Biochemist: The target is the pyridoxamine 5'-phosphate oxidase putative domain-containing protein from a Gammaproteobacteria bacterium.

Target sequence: MDNLSKKSAWNRQQLKKFLDSSKIPIRVSVLDGEYPLICSVWFEYLDGKLIIVSHQESKLAKTLVRQKKCGFEIASNDPPYRGVRGKADVVSELGTSEEILRRVIQRYLGETNQRLTSWLLSRVKHEMKFTLHPKWVTSWDYGERMEEAQS

Starting minibinder: MTLDEFFDYMDENKVHSSESGQALAEAFLRAGFDSDDDADIEALLKDMGYADVQDFVDQYSYDQ

Structure prediction before any mutation:
């Protein structure tokens, strides 16, 4: 991932490992008028970029198309506390979301919840793909501190 | 309400799939439940803090 902070707990390889294995949704922040809005969606990390899908009529999608910028966070809710946060430029695309949607469904649901999977896929023609290009990103890993204390 | 009836209702009410799908997946995982089994969807949604099915639908309708 380009633009990784020198204060990041993880280097690019460690960050990729966390993002590739994570089943935690990305939290995406946008400006909804004067106030920030935070939405949780599933994501894929690919080639240094974060990729999400959202229905083209959703507030998140409309706002991203207009603003082309967001903040983001992928972070554990429970110990050990670890995560990634940053800000990004956003590129939007309609009509190309099926492959990413199938991959994120597989990643988060696996082979479970097939009726939910079928419902999500039935709406794929209305899903926009958003590619987040990080402008600045950092990470933290309190599990790393716990490992040091145990040694 | 059956899970199939619930999905039909969501389609009729223009519920956007990405955010609602994640909320449902979280509810199912939290309850230790698979959508391929019969589900008491209203009970699951109430456990997640929604007042009822309509509350969930209203929160995730893309007219919001």
């Amino acid at each position: 991932m380009d633009n990784l902070s020198k204060k990041s707990a993880w280097n690019r390889q460690q960050l990729k490992k966390f993002l590739d294995s994570s089943k935690i949704p990305i939290r995406v922040s946008v400006l909804d008028g004067e106030y920030p809005l935070i939405c949780s969606v599933w994501f894929e990390y690919l080639d240094g970029k974060l990729i999400i899908v959202s229905h083209q009529e959703s507030k998140l999608a409309k706002t991203l198309v207009r603003q082309k910028k967001c903040g983001f966070e992928i972070a554990s809710n429970d110990p050990p506390y670890r995560g990634v946060r940053g800000k990004a430029d956003v590129v939007s695309e309609l009509g190309t979301s099926e492959e990413i949607l199938r991959r994120v469904i597989q990643r988060y649901l696996g082979e479970t919840n097939q009726r939910l999977t079928s419902w999500l896929l039935s709406r794929v023609k209305h899903e926009m793909k958003f590619t987040l290009h990080p402008k600045w990103v950092t990470s933290w890993d309190y599990g790393e501190r716990m490992e040091e204390a145990q040694s | 309400m059956t899970l199939d009836e619930f999905f039909d209702y969501m389609d009729e009410n223009k519920v956007h799939s990405s955010e609602s799908g994640q909320a449902l997946a979280e509810a199912f995982l939290r309850a230790g439940f698979d959508s391929d089994d019969d589900a008491d969807i209203e009970a699951l949604l109430k456990d997640m803090g929604y007042a009822d099915v309509q509350d969930f639908v209203d929160q995730y309708s893309y007219d919001q």

Structural biologist: Every structure and effect on binding here is calculated, with no experiment behind it.

Biochemist: The first variant changes the binder's M to E at position 10, D to E at 34 and Y to F at 62. What happens?

Structural biologist: M10, in the first helix, rests against the target's W119, while loop residues D34 and Y62 hydrogen-bond to its N113 backbone and lean on its H55 and E57, respectively. Predicted affinity decreases sharply. No reliable pose emerges, though a charge may suit the tryptophan less than methionine does.

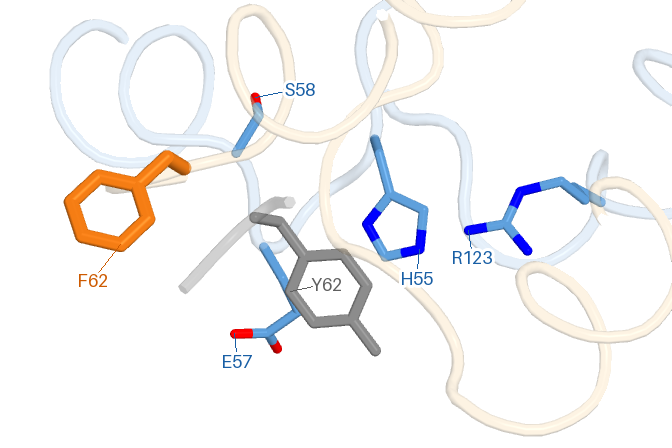
Y to F at binder position 62 near the target's H55, E57, S58 and R123, with the old side chain gray, the new orange and target residues blue. In every panel, a dashed line is a polar contact in that particular model; the description keeps to bonds found in a majority of the models.

Biochemist: What about F to M at 28 and D to I at 36?

Structural biologist: F28 grazes the target's N113, and D36 hydrogen-bonds to its backbone at Q114 and R115. Predicted affinity is essentially unchanged, so the starting sequence remains the working design. M28 packs against N113 and I36 against L116, perhaps offsetting the lost bonds.

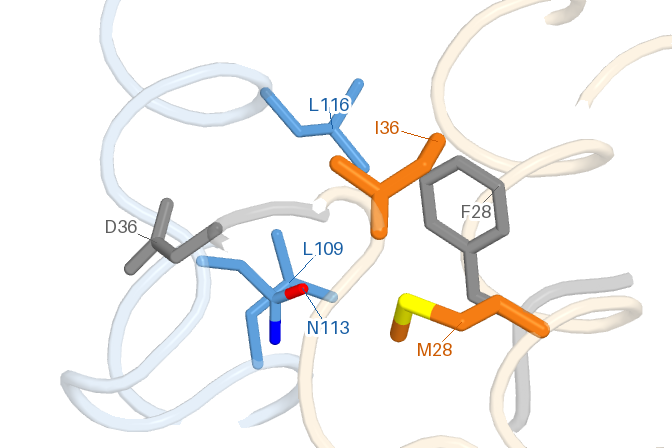
The changes at binder positions 28 and 36, with the target's L109, N113 and L116.

Biochemist: And M to R at 10 with Q to H at 22?

Structural biologist: M10 lies on the target's W119; Q22, in the second helix, contacts its V41 and W42. This variant is predicted to bind far worse. Its placement is uncertain, so neither change can be singled out.

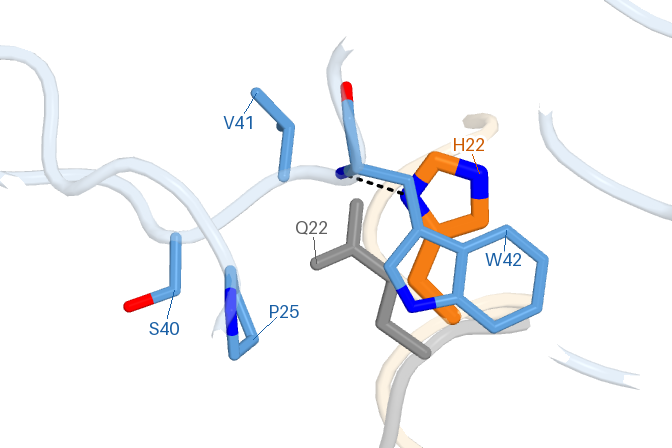
Q to H at binder position 22, with the target's P25, S40, V41 and W42.

Biochemist: Suppose we take L to Y at 3, V to W at 15 and D to T at 34.

Structural biologist: L3 packs against the target's R115, V15's backbone bonds to R123, and D34 bonds to N113. Predicted affinity decreases steeply. The larger rings might crowd the interface, but there is no dependable pose to check.

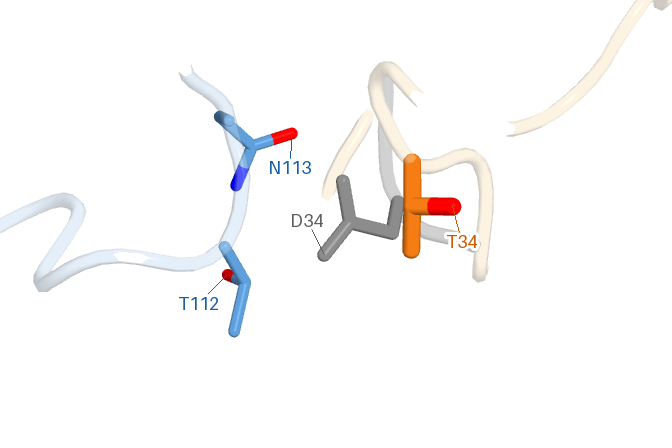
D to T at binder position 34, beside the target's T112 and N113.

Biochemist: How about E to D at 26, F to I at 33 and D to K at 34?

Structural biologist: E26 has no lasting target contact, F33 skims the target's N113, and D34 bonds to that residue's backbone. Predicted affinity increases, making this the working design. None of the new residues steadily touches the target, so their contacts don't explain it. Elsewhere, the binder's S17 gains a hydrogen bond to R123.

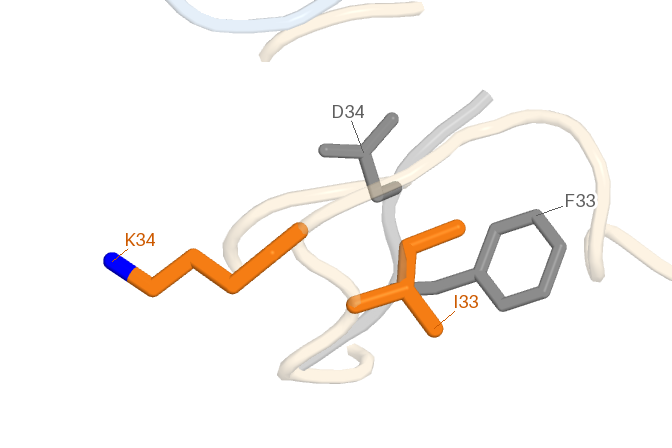
F to I at binder position 33 and D to K at 34, with no target residue close enough to draw.

Biochemist: From there, what do D to L at 11, Q to L at 22 and A to S at 25 do?

Structural biologist: D11 hydrogen-bonds to the target's W119 and forms a salt bridge with R123. Q22 contacts its P25 and W42, and A25 brushes L109, N113 and L116. The variant is predicted to bind much worse and has no convincing pose. Leucine cannot make D11's polar bonds, which may contribute.

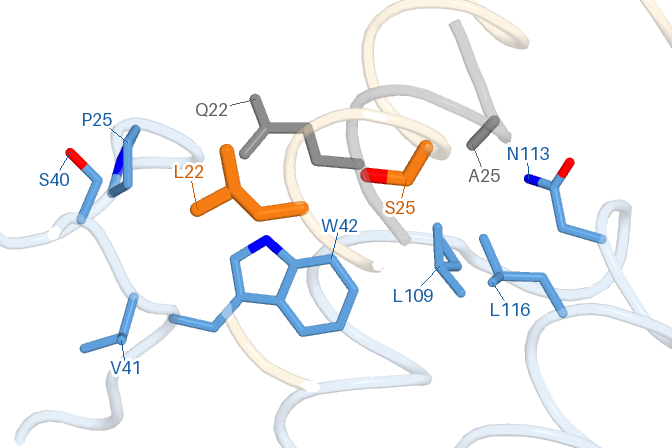
The changes at binder positions 22 and 25, with target residues including P25, V41, W42 and L109.

Biochemist: And L to F at 3, H to N at 16 and F to L at 28?

Structural biologist: L3 sits against the target's R115, H16 lightly touches S58 and R123, and F28 grazes N113. The result is predicted to bind better, and all three carry forward. F3 keeps the R115 contact, N16 stays marginal and L28 settles against N113. The binder's S18 also bonds to E127, so a closer overall fit may be responsible.

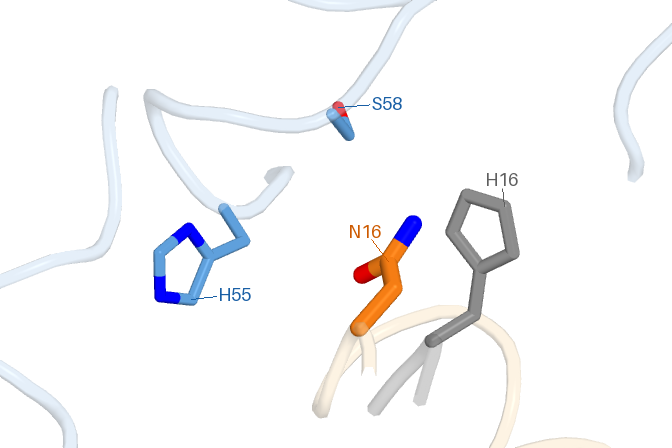
H to N at binder position 16, near the target's H55 and S58.

Biochemist: What follows from D to F at 4, D to F at 11 and D to L at 63?

Structural biologist: D4 and D11 form salt bridges with the target's R115 and R123, while D63 has no stable partner. There is a large decrease in predicted affinity. The pose is unresolved, but removing the acids that face those arginines is a plausible cause.

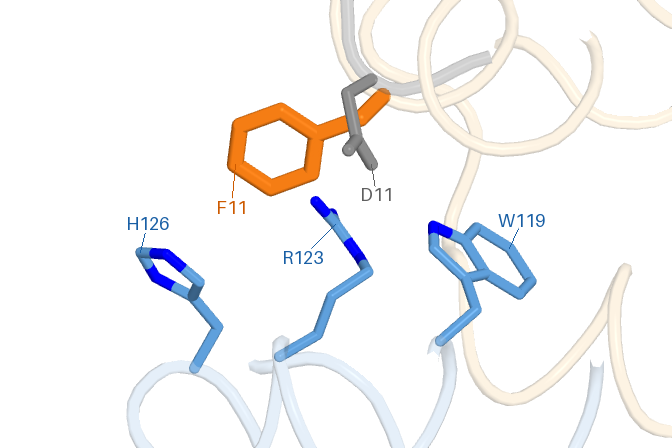
D to F at binder position 11, with the target's W119, R123 and H126.

Biochemist: Consider S to Q at 17, E to N at 19 and Y to K at 62.

Structural biologist: S17 nestles against the target's W119 and bonds to R123 and E127. E19 touches C39, and Y62 packs against H55 and E57, bonding to H55 and R123. Predicted affinity decreases. Q17 bonds instead to S122 and the W119 backbone, while N19 and K62 only skim the surface, so lost packing may matter.

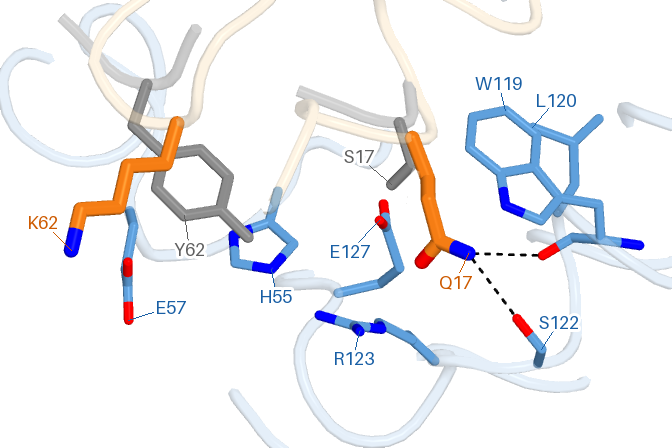
The changes at binder positions 17 and 62, with target residues including H55, E57, W119 and R123.

Biochemist: What about M to V at 10 with S to E at 17?

Structural biologist: Both old residues lie against the target's W119, with S17 also bonding to R123 and E127. This pair is predicted to bind far worse. V10 still reaches W119, but E17 loses serine's bonds and brings a negative charge near E127, probably causing repulsion.

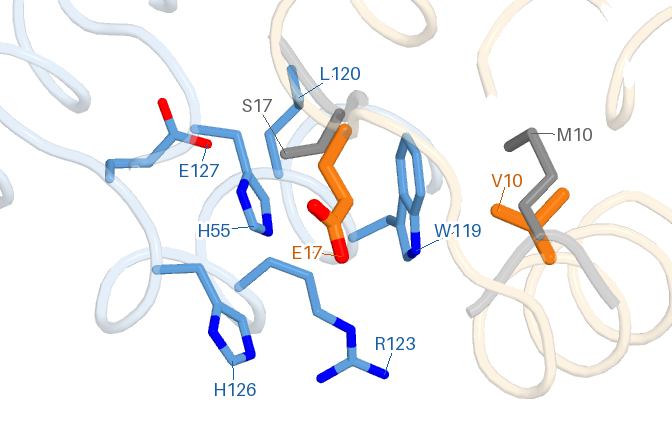
The changes at binder positions 10 and 17, with target residues including W119, R123 and E127.

Biochemist: And F to Y at 7, G to R at 21 and Y to L at 62?

Structural biologist: F7 packs against the target's R115, L116 and W119, G21 sits just off W42, L116 and L120, and Y62 covers H55 and E57. Predicted affinity decreases greatly, with no trustworthy pose. My guess is that arginine is too large and polar for glycine's hydrophobic surroundings.

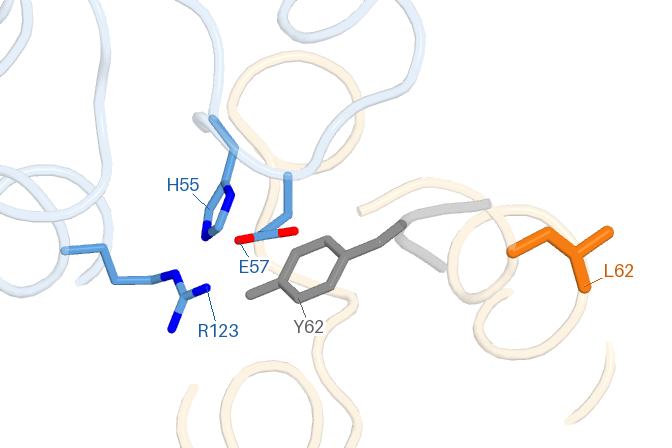
Y to L at binder position 62, with the target's H55, E57 and R123.

Biochemist: How do D to T at 4, I to F at 33 and D to E at 36 fare?

Structural biologist: D4 pairs with the target's R115. In the working design, I33 and D36 both bond to N113 through their backbones, and D36 also bonds to the R115 and L116 backbone. The variant is predicted to bind worse. E36 keeps the latter bonds, but the salt bridge and those backbone links to N113 disappear, which likely accounts for it.

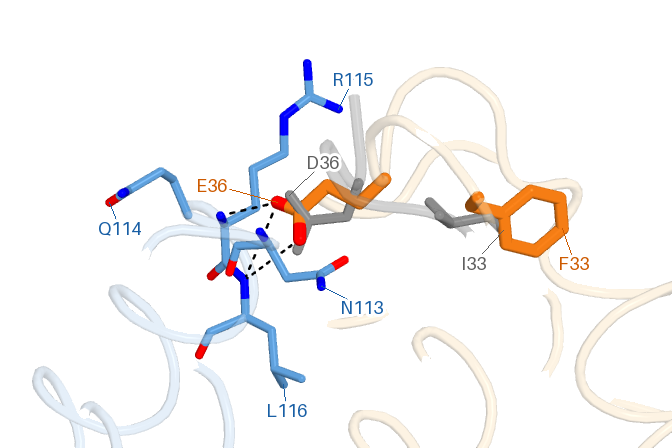
The changes at binder positions 33 and 36, with the target's N113, Q114, R115 and L116.

Biochemist: Take S to R at 17, K to Q at 34 and D to R at 36.

Structural biologist: S17 bonds to the target's R123 and E127, K34 now contacts T112 and N113, and D36 grips the backbone at R115 and L116. Predicted affinity decreases markedly. No pose is well defined, but the new arginines could be repelled by R123 and R115.

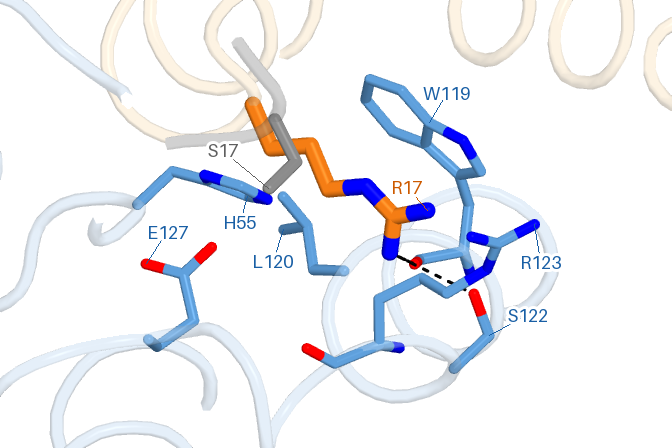
S to R at binder position 17, with target residues including W119, R123 and E127.

Biochemist: What of S to P at 17 and A to G at 25?

Structural biologist: S17 has those same bonds, and A25 packs against the target's W42 and L109. Predicted affinity increases, and this becomes the working design. P17 gives up the hydrogen bonds but packs among H55, W119 and R123, while G25 makes only faint contact. Compact proline may suit this spot early in the helix, though glycine could contribute too.

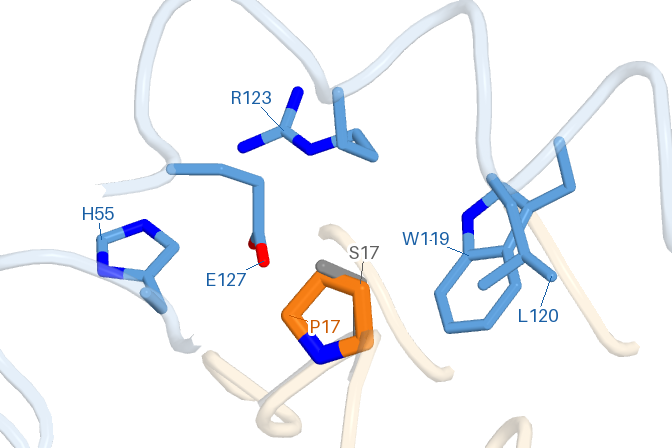
S to P at binder position 17, with the target's H55, W119, L120, R123 and E127.

Biochemist: And F to Q at 7, Q to A at 22 and D to A at 37?

Structural biologist: F7 contacts the target's R115, L116 and W119, Q22 spans P25 and S40 through W42, and D37 forms a salt bridge with R115. This variant is predicted to bind better and takes over as the working design. Q7 retains W119, A22 retains V41 and W42, and A37 still touches R115. The binder's F3 now reaches L116, perhaps compensating, but the contacts don't clearly explain the gain.

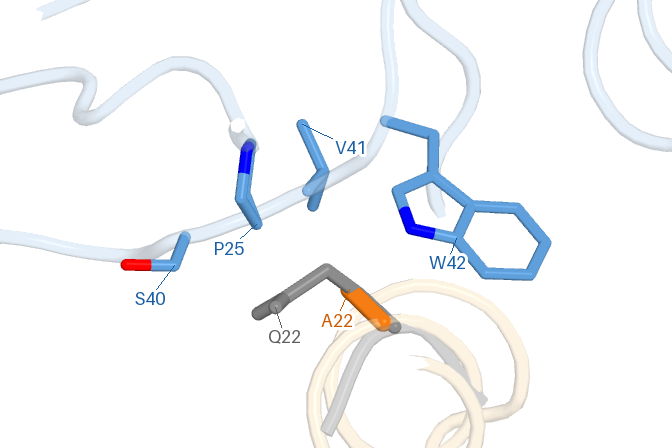
Q to A at binder position 22, with the target's P25, S40, V41 and W42.

Biochemist: What happens with S to A at 20, S to N at 61 and Y to I at 62?

Structural biologist: S20 brushes the target's W119, S61 has no steady partner, and Y62 packs against H55, E57 and S58, bonding to H55. Predicted affinity increases, so these changes are kept. A20 and N61 add little contact, and I62 preserves the packing without the bond. The binder's V15 gains contact with W119 and its Q64 bonds to K59, so a subtle repositioning may help.

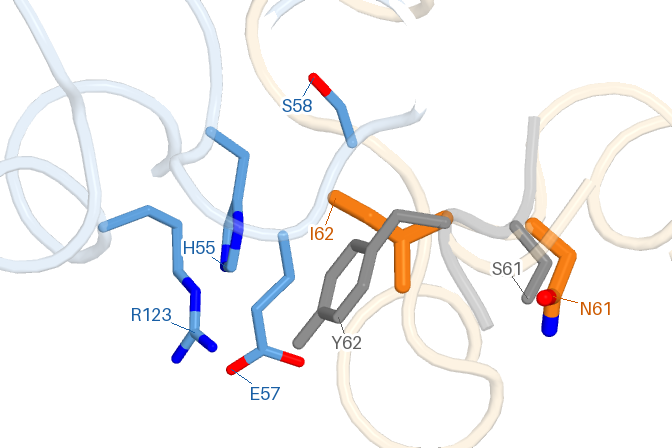
The changes at binder positions 61 and 62, with the target's H55, E57, S58 and R123.

Biochemist: Which design is best overall?

Structural biologist: That last one, which has a confidently modelled interface and is predicted to bind far better than the start.

Final sequence: MTFDEFQDYMDENKVNPSEAGAALGDALLRAGIKSDADADIEALLKDMGYADVQDFVDQYNIDQ

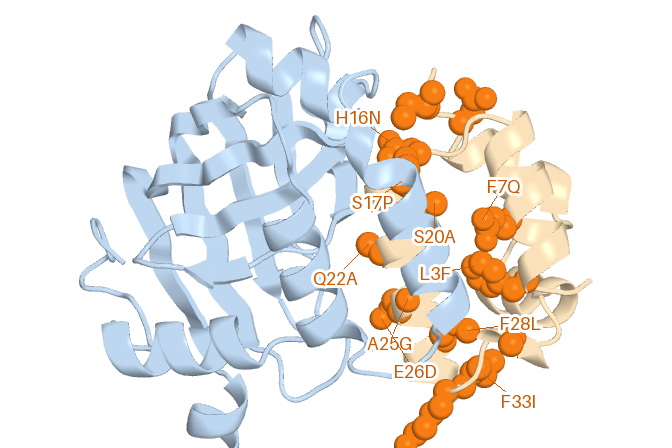
The final complex, with the target pale blue, the binder pale orange and side chains differing from the start as orange spheres.

Biochemist: So what does this target want from a binder?

Structural biologist: The predictions favor covering the target's R115, L116 and W119 with binder residues F3, Q7, M10, V15 and L24. They favor acids at 4, opposite R115, at 11, bonding to W119, and at 36, where aspartate grips the backbone from Q114 to L116, although isoleucine is tolerated there. The backbone of I33 and K34 holds the target's N113.

Compact residues suit the second helix: proline at 17 against the target's H55 and R123, and alanine at 22 against its V41 and W42, with glycines at 21 and 25. Isoleucine at 62 covers the target's H55, E57 and S58.

The predictions disfavor variants with long polar or charged side chains at 17, charges at 10, arginine at 21, or hydrophobic replacements for D11. Since the changes always come in groups, each preference for a single position remains an inference.